The target is a DUF2116 family Zn-ribbon domain-containing protein from Allomuricauda alvinocaridis, and the sequence used here may represent a single domain of it.

Target sequence: MERHCLYCNEPIQGRSDKKFCDDQCRSSYNYNKNAGHSPLVRKIIGILKKNRKIIKELNHGTSGTTKVSREELLAKGFDFDYYTSIYQTRAGDAYFFCFEMGYLKLDNDKILLVVKDNHPLKERDG

The binder is an antibody Fv, with residues numbered sequentially along each chain rather than by an antibody convention.

Starting heavy and light chains: VH: QVQLQESGPGLVAPSQSLSITCTVSGFSLEDSEVNWVRQPPGKGLEWLGMIDLRGNKLYNSALKSRLSISKDNSKSQVFLKMNSLHTDDTARYYCARGFLPKIQYWGQGTTLTVSS VL: DIVLTQSPASLSASVGETVTITCRASGNVYGLLAWYQQKQGKSPQLLVYSASNLADGVPSRFSGSGSGTQYSLKINSLQPEDFGSYYCQHNYGKSLTFGGGTKLEIK

Predicted complex (target, then binder):
């Protein structure tokens, strides 16, 4: 059974896990796969993913919450300027989310880390 | 592991005051809100009010003049007080944990009967 | 305050049927709408939150949908344990209110 390069569609020979003719085809395939996203869009997505990862790693509480300091988040490279959604409570507090991972600012530079379900859609603010 | 349990007087005369205690375990009152809900016999659910992690309170506007909610974080207890009881206040009273935006964990409820 | 109107108030259905319960809000609740099941003598149990998200442990035959002022709970392939009362609930703004309830009875 003949195998074909994922980029140029020419027959390939060699190991059964080989997917490209050469490094040039692999590089071109990966470049085209990422085409259509501006450098700004890719940067913002990267920031949001990093923020999400930081919250996830620090939020090890058994009830789904953990208190940390603002300094702890900043030391990990957290960026407070970027989020995907806000949940505003009835009492006027605002939880900021990077996808399902979020936080609430508390008194004395403490931050409450939280998690909600892994929804791709933003909720609308009231 | 999250649990809430209501305890109250059971039977109270009209015009007196109600005090119900909600004891919680498996979570901190410093990271969640607690809601109070009642259900008269054979009727629907009625929200009474809530206290949040900071101690802010919201009340059902129709009952606000008679209600007071407070908590003691160190004892893991939330308190509902209602003054000037009527026979219409006869109901099962629940406390429930609110957390983003779920109100998922409910106590079993405690029945209050207001009768002379 | 926003008023939630549930319909129907009562409903009879057979095991295996699909039923839909509706909840209409008097103003936009922005998807901050939950559904609860309550069996006789028991505490309410959360089924759906934020309009369409199933709570942990809820069977996939339950689904919620809607936006703005109109929301629905759908139960596919009814099971004997699904009979009881159902309530919608919103928590938008400074209030939290429940719908009047829908009693689901076995036919």
């Amino acid at each position: 059974m003949e195998r074909h390069c994922l980029y140029c569609n020419e027959p390939i020979q060699g190991r059964s896990d080989k997917k490209f003719c050469d490094d040039q085809c692999r590089s071109s395939y990966n470049y085209n796969k990422n085409a259509g996203h501006s450098p700004l869009v890719r940067k913002i997505i990267g920031i949001l993913k990093k923020n999400r990862k930081i919250i996830k790693e620090l939020n090890h509480g058994t009830s789904g919450t953990t208190k940390v300091s603002r300094e702890e988040l900043l030391a990990k490279g957290f960026d407070f300027d970027y989020y995907t959604s806000i949940y505003q409570t009835r009492a006027g507090d605002a939880y900021f989310f990077c996808f399902e991972m979020g936080y609430l600012k508390l008194d004395n530079d403490k931050i409450l880390l939280v998690v909600k379900d892994n929804h791709p859609l933003k909720e609308r603010d009231g | 592991q999250v649990q809430l349990q209501e305890s109250g007087p059971g039977l109270v005369a009209p015009s007196q005051s109600l005090s119900i205690t909600c004891t919680v375990s498996g979570f901190s009152l410093e990271d969640s809100e607690v809601n109070w809900v009642r259900q008269p016999p054979g009727k629907g659910l009625e929200w009474l009010g809530m206290i949040d992690l900071r101690g802010n309170k919201l009340y059902n506007s129709a009952l606000k003049s008679r209600l007071s909610i407070s908590k003691d974080n160190s004892k893991s207890q939330v308190f509902l007080k209602m003054n000037s009881l009527h026979t219409d206040d006869t109901a099962r009273y629940y406390c429930a944990r609110g957390f983003l935006p779920k109100i998922q964990y409910w106590g079993q409820g405690t029945t209050l009967t207001v009768s002379s | 305050d926003i008023v939630l109107t549930q319909s129907p108030a009562s409903l009879s259905a057979s095991v295996g049927e699909t039923v839909t319960i509706t909840c209409r809000a008097s103003g936009n609740v922005y998807g901050l709408l939950a559904w609860y099941q309550q069996k006789q003598g028991k505490s309410p149990q959360l089924l759906v939150y934020s309009a369409s998200n199933l709570a942990d442990g809820v069977p996939s035959r339950f689904s919620g949908s809607g936006s703005g002022t109109q929301y629905s709970l759908k139960i596919n392939s009814l099971q004997p344990e699904d009979f009881g009362s159902y309530y919608c609930q919103h928590n938008y703004g400074k209030s939290l209110t429940f719908g009047g309830g829908t009693k689901l009875e076995i036919k």

The site lies across the target's β-strands and adjoining loops. The strands present hydrophobic side chains, including Tyr87, Tyr95, Phe97, Leu104, Leu112 and Val114, alongside polar Thr65 and charged Lys67, Asp93 and Asp107. The loops contribute Ser63, Arg90, Ala91 and Asp117. All structures and effects on binding described here are computed estimates, not measurements.

At the start, the heavy chain supplies most of the interface, with CDR-H1 near target Thr65 and Lys67, CDR-H2 near Asp93 and Leu104, and CDR-H3 on the aromatic residues. Each variant is compared with the parent sequence, meaning the best design obtained up to that point.

The light Y92W change seems to hurt predicted binding. Light Tyr92, in CDR-L3, has no persistent contact with the target, yet with tryptophan in its place the complex can no longer be modelled with confidence. The larger ring may disturb the loop, but the contacts offer no explanation, and tyrosine is retained.

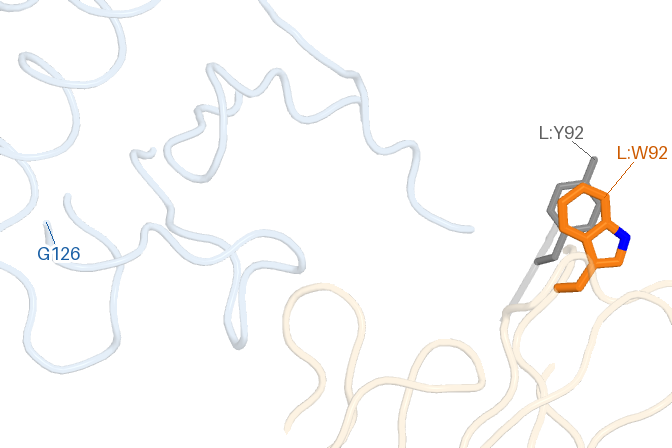
Light Y92W is shown with target Gly126, with the old side chain gray, the new one orange and target residues blue, as in all the close-ups. Here and below, any dashes link polar atoms that lie close in one sampled model; the text goes by what most predictions agree on, which may be fewer bonds.

Heavy D52G renders the binder less sticky toward the target in the prediction. Heavy Asp52, in CDR-H2, lies close to target Asp93, so removing its charge might be expected to relieve repulsion. Instead, the glycine variant has no reliable binding orientation. One possibility is that aspartate helps shape a loop that glycine leaves too flexible, and the change is discarded.

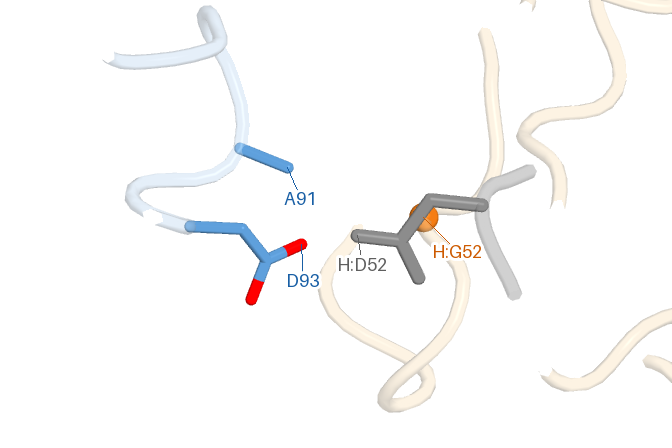
Heavy D52G is shown with target Ala91 and Asp93.

With heavy D31I installed, the Fv is expected to prove an inferior binder. Heavy Asp31, in CDR-H1, hydrogen bonds to target Thr65 and rests against both Thr65 and Leu112. Isoleucine could suit the leucine, but its side chain cannot form a hydrogen bond, and the variant's placement becomes uncertain. This suggests that the position needs more than nonpolar contact, and aspartate stays.

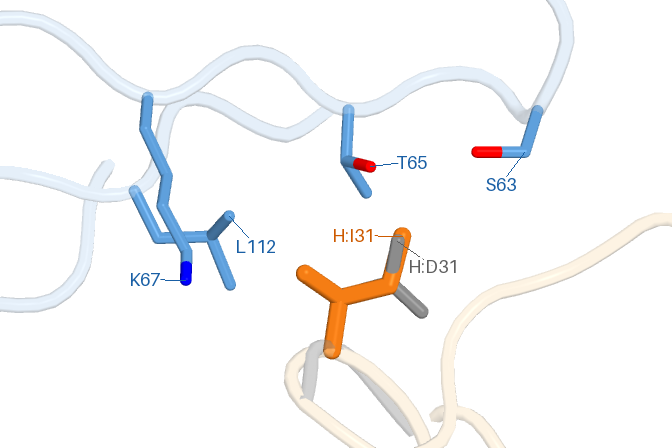
Heavy D31I, superimposed on the parent's pose, is shown with target Ser63, Thr65, Lys67 and Leu112.

In terms of binding the target, light L32K, N91Y and G93N together presumably make the binder inferior to the parent sequence. Light Leu32, in CDR-L1, has no regular target partner. In CDR-L3, Asn91 only grazes target Tyr87 and Arg90, and Gly93 grazes Arg90. The variant adds charge and bulk at this margin and yields no dependable model of the complex. No single change can be blamed, and none is kept.

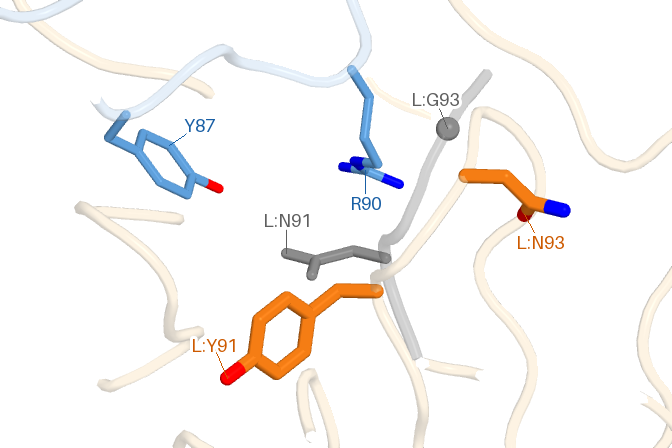
Light N91Y and G93N are shown with target Tyr87 and Arg90.

As a result of light L32M and S95P, predicted affinity decreases. Light Leu32 again has no lasting contact to lose, and Ser95 in CDR-L3 only brushes target Arg90, but the variant cannot be placed reliably. Proline restricts the backbone and could reshape the loop, although its effect cannot be separated from that of methionine. The parent sequence stands.

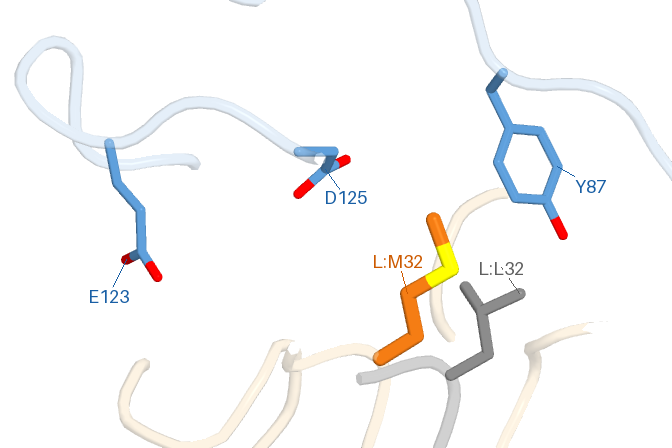
Light L32M is shown with target Tyr87, Glu123 and Asp125.

Heavy L100Q, combined with light L32M and Y92N, is likely detrimental to predicted binding. Heavy Leu100, in CDR-H3, nestles among target Tyr87, Tyr95, Phe97 and Val114, whereas neither light residue engages the target consistently. No well-defined complex emerges for the variant. A polar amide is plausibly a poor match for this hydrophobic patch, but both light positions also feature in earlier unfavorable variants, so the cause remains open. All three changes are dropped.

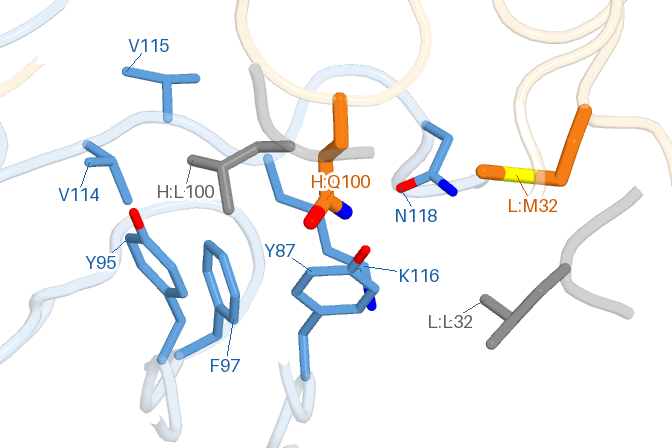
Heavy L100Q and light L32M are shown with target Tyr87, Tyr95, Phe97, Val114, Val115, Lys116 and Asn118.

The pairing of heavy D31T with light S50A seems to hurt predicted binding. Light Ser50, in CDR-L2, makes no sustained contact. At heavy position 31, threonine could in principle preserve the hydrogen bond to target Thr65, but it is branched and uncharged, and the binding orientation is unresolved. The result is consistent with a preference for aspartate, though it does not isolate one, and neither change is adopted.

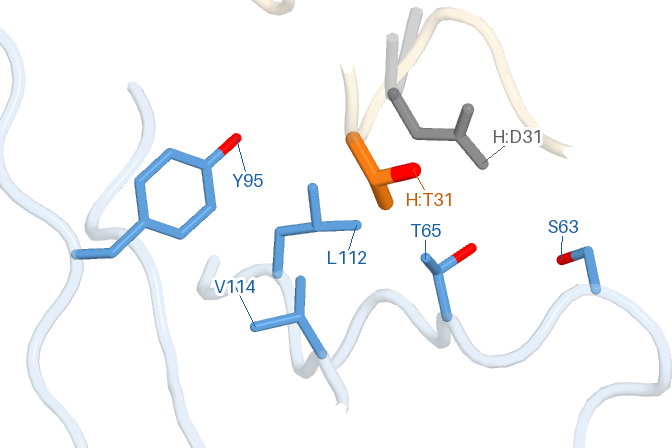
Heavy D31T is shown with target Ser63, Thr65, Tyr95, Leu112 and Val114.

Heavy L58F and light L54F render the binder stickier toward the target in the prediction. In CDR-H2, heavy Leu58 lies against target Arg90, and phenylalanine extends that contact to Ala91. A flat aromatic ring is well suited to lying along an arginine side chain. The gain comes even though heavy Glu33 loses its salt bridge to Arg90 and heavy Asn35 its hydrogen bond to the same residue. Light position 54, in CDR-L2, has no stable contact before or after, making the heavy change the likelier, though unproven, contributor. Both enter the parent sequence.

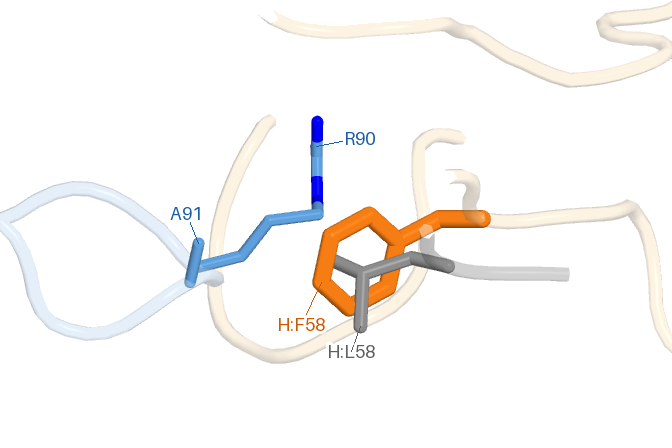
Heavy L58F is shown with target Arg90 and Ala91.

With heavy S32F installed, the Fv is expected to prove a superior binder. Heavy Ser32, in CDR-H1, has no consistent contact, whereas phenylalanine reaches target Ser63 and Thr65. Neighboring heavy Asp31 also gains a salt bridge to Lys67. The ring probably covers surface that serine could not reach and may settle the loop against the strand. This change is carried forward.

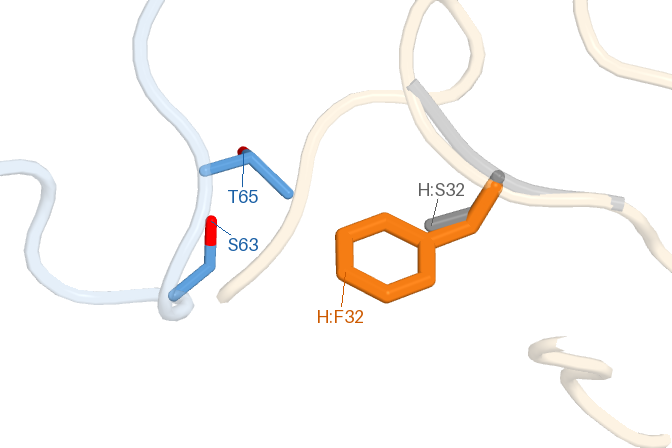
Heavy S32F is shown with target Ser63 and Thr65.

For binding the target, heavy F58D presumably makes the binder inferior to the parent sequence. Aspartate forms a salt bridge with target Arg90, but gives up the ring's packing against Arg90 and Ala91, and a backbone hydrogen bond from light Gly93 to Arg90 disappears. An exposed ion pair, which must compete with water, apparently does not repay those losses. Phenylalanine remains.

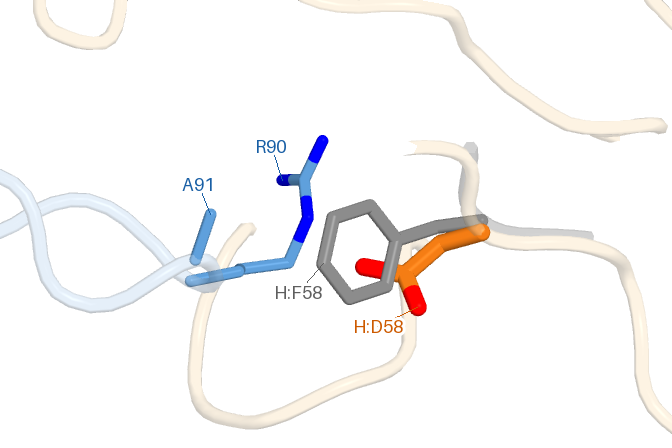
Heavy F58D is shown with target Arg90 and Ala91.

After light Y49V, predicted affinity holds about level. Light Tyr49, a framework residue, only skims target Asp117 and Asn118, and the shorter valine maintains no contact. Elsewhere, light Lys94 gains a backbone hydrogen bond to Arg90. The tyrosine therefore seems to contribute little, but with no clear advantage to valine, the parent sequence is unchanged.

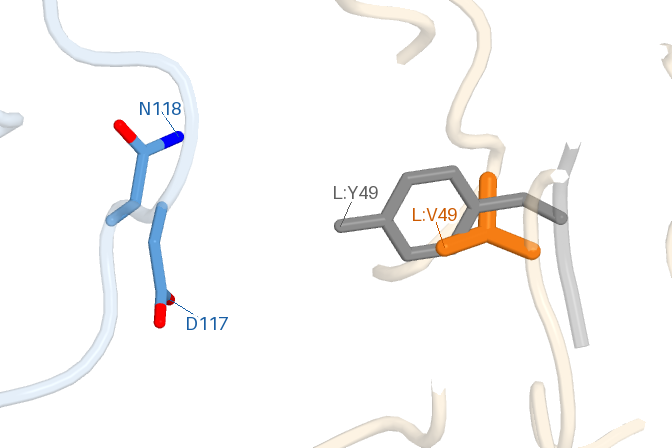
Light Y49V is shown with target Asp117 and Asn118.

Heavy F58M and P101M together are likely detrimental to predicted binding. Methionine at position 58 still meets target Arg90 but not Ala91. At position 101 in CDR-H3, methionine leans on Tyr87 as proline does, and heavy Phe99 gains contact with Tyr95. The result fits a preference for the broad ring at 58, although replacing rigid proline with a long, flexible side chain may also carry a cost. Neither change is retained.

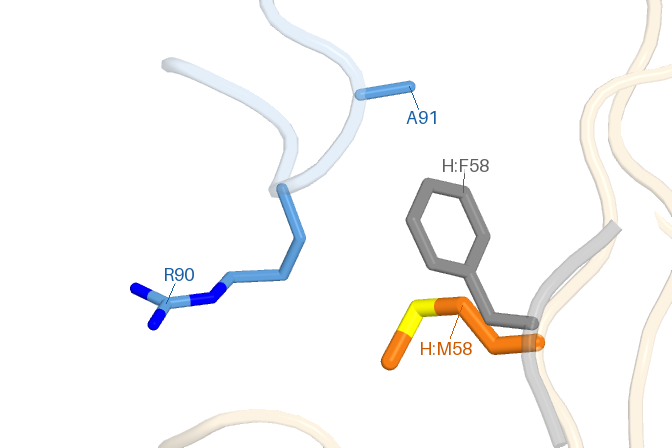
Heavy F58M is shown with target Arg90 and Ala91.

The combination of heavy P101S with light K94A and L96S seems to help predicted binding. Heavy Ser101 replaces proline's nonpolar contact with a hydrogen bond to target Tyr87. In CDR-L3, Lys94 is only marginally in contact with Arg90, whereas Ala94 hydrogen bonds to it through the backbone, and the corresponding bond from light Gly93 is lost. Light position 96 just reaches Arg90 as either leucine or serine. The new bond to Tyr87 and the removal of a positive charge near Arg90 are both plausible benefits, but neither is isolated. All three changes join the parent sequence.

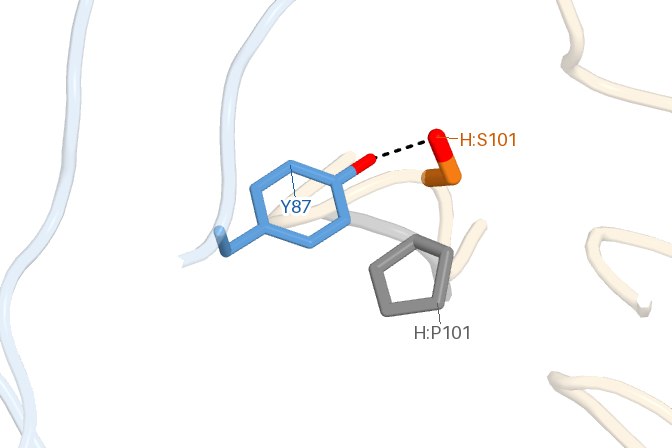
Heavy P101S is shown with target Tyr87.

Heavy D31Y renders the binder less sticky toward the target in the prediction. Tyrosine lies against target Thr65, Lys67 and Leu112, but it forfeits aspartate's hydrogen bond to Thr65 and salt bridge to Lys67. Heavy Glu30 loses its salt bridge to Lys67 as well. As with isoleucine and threonine, a neutral side chain appears unable to stand in for the small carboxylate, so aspartate is kept.

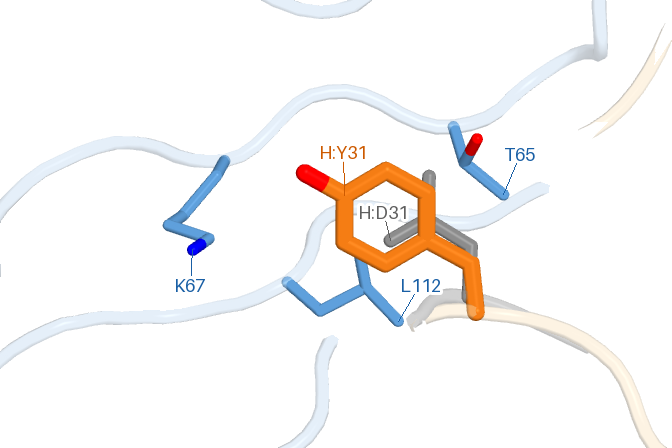
Heavy D31Y is shown with target Thr65, Lys67 and Leu112.

With heavy D31Y and S101P installed, the Fv is expected to prove an inferior binder. Tyr31 contacts target Thr65 and Leu112 without either of aspartate's polar interactions, and the restored proline trades the hydrogen bond to Tyr87 for packing. Heavy Leu53 also loses contact with Leu104. Because D31Y is unfavorable alone, this variant does not establish that serine is better than proline at 101. Both changes are set aside.

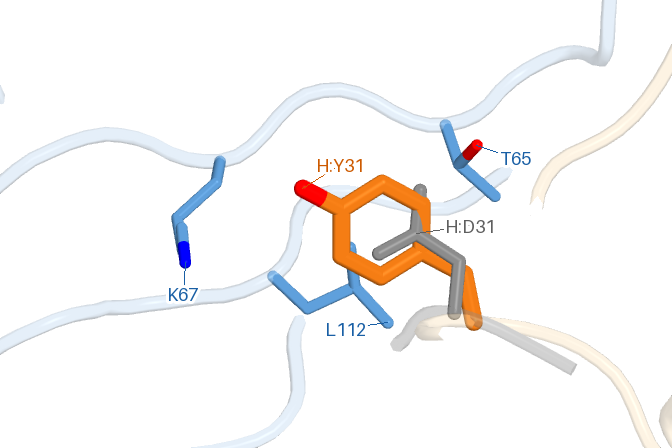
Heavy D31Y is shown with target Thr65, Lys67 and Leu112.

The best design overall carries heavy S32F, L58F and P101S with light L54F, K94A and L96S. It is predicted to bind far better than the starting design, although confidence in its modelled interface is only moderate.

Final heavy and light chains: VH: QVQLQESGPGLVAPSQSLSITCTVSGFSLEDFEVNWVRQPPGKGLEWLGMIDLRGNKFYNSALKSRLSISKDNSKSQVFLKMNSLHTDDTARYYCARGFLSKIQYWGQGTTLTVSS VL: DIVLTQSPASLSASVGETVTITCRASGNVYGLLAWYQQKQGKSPQLLVYSASNFADGVPSRFSGSGSGTQYSLKINSLQPEDFGSYYCQHNYGASSTFGGGTKLEIK

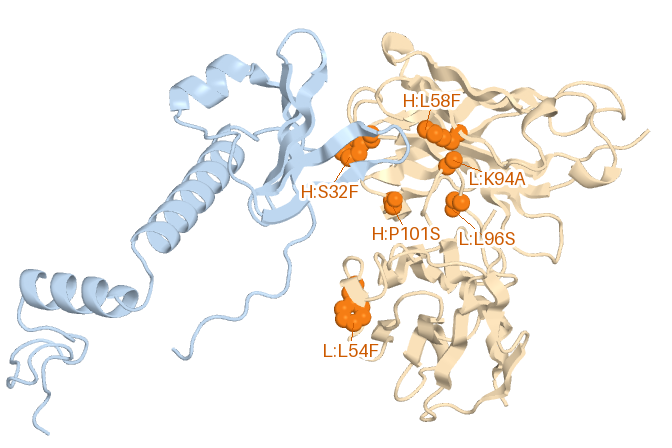
The final complex is shown with the target pale blue, the binder pale orange and the side chains that differ from the start as orange spheres.

The predictions favor an interface carried mainly by the heavy chain. In CDR-H1, they favor aspartate at 31 to engage target Thr65 and, together with Glu30, Lys67, and phenylalanine at 32 to cover Ser63 and Thr65. In CDR-H2, phenylalanine at 58 suits Arg90 and Ala91 better than an opposite charge does. In CDR-H3, hydrophobic Leu100 occupies the patch formed by Tyr87, Tyr95 and Phe97. Serine at heavy 101 beside Tyr87, and small residues at light 94 and 96 near Arg90, are supported only as a group. The final model also places heavy Leu53 on Leu104 and Phe99 on Val114, and pairs heavy Arg54 with Asp93 and Lys102 with Asp117, although none of these positions is varied.

The predictions disfavor neutral replacements at heavy 31, aspartate at heavy 58, and glycine at heavy 52, despite the like charge near Asp52. Less directly, they argue against a polar residue at heavy 100 and against disturbing light 32, 91 to 93 and 95, where sparse contact with the target does not imply freedom to change.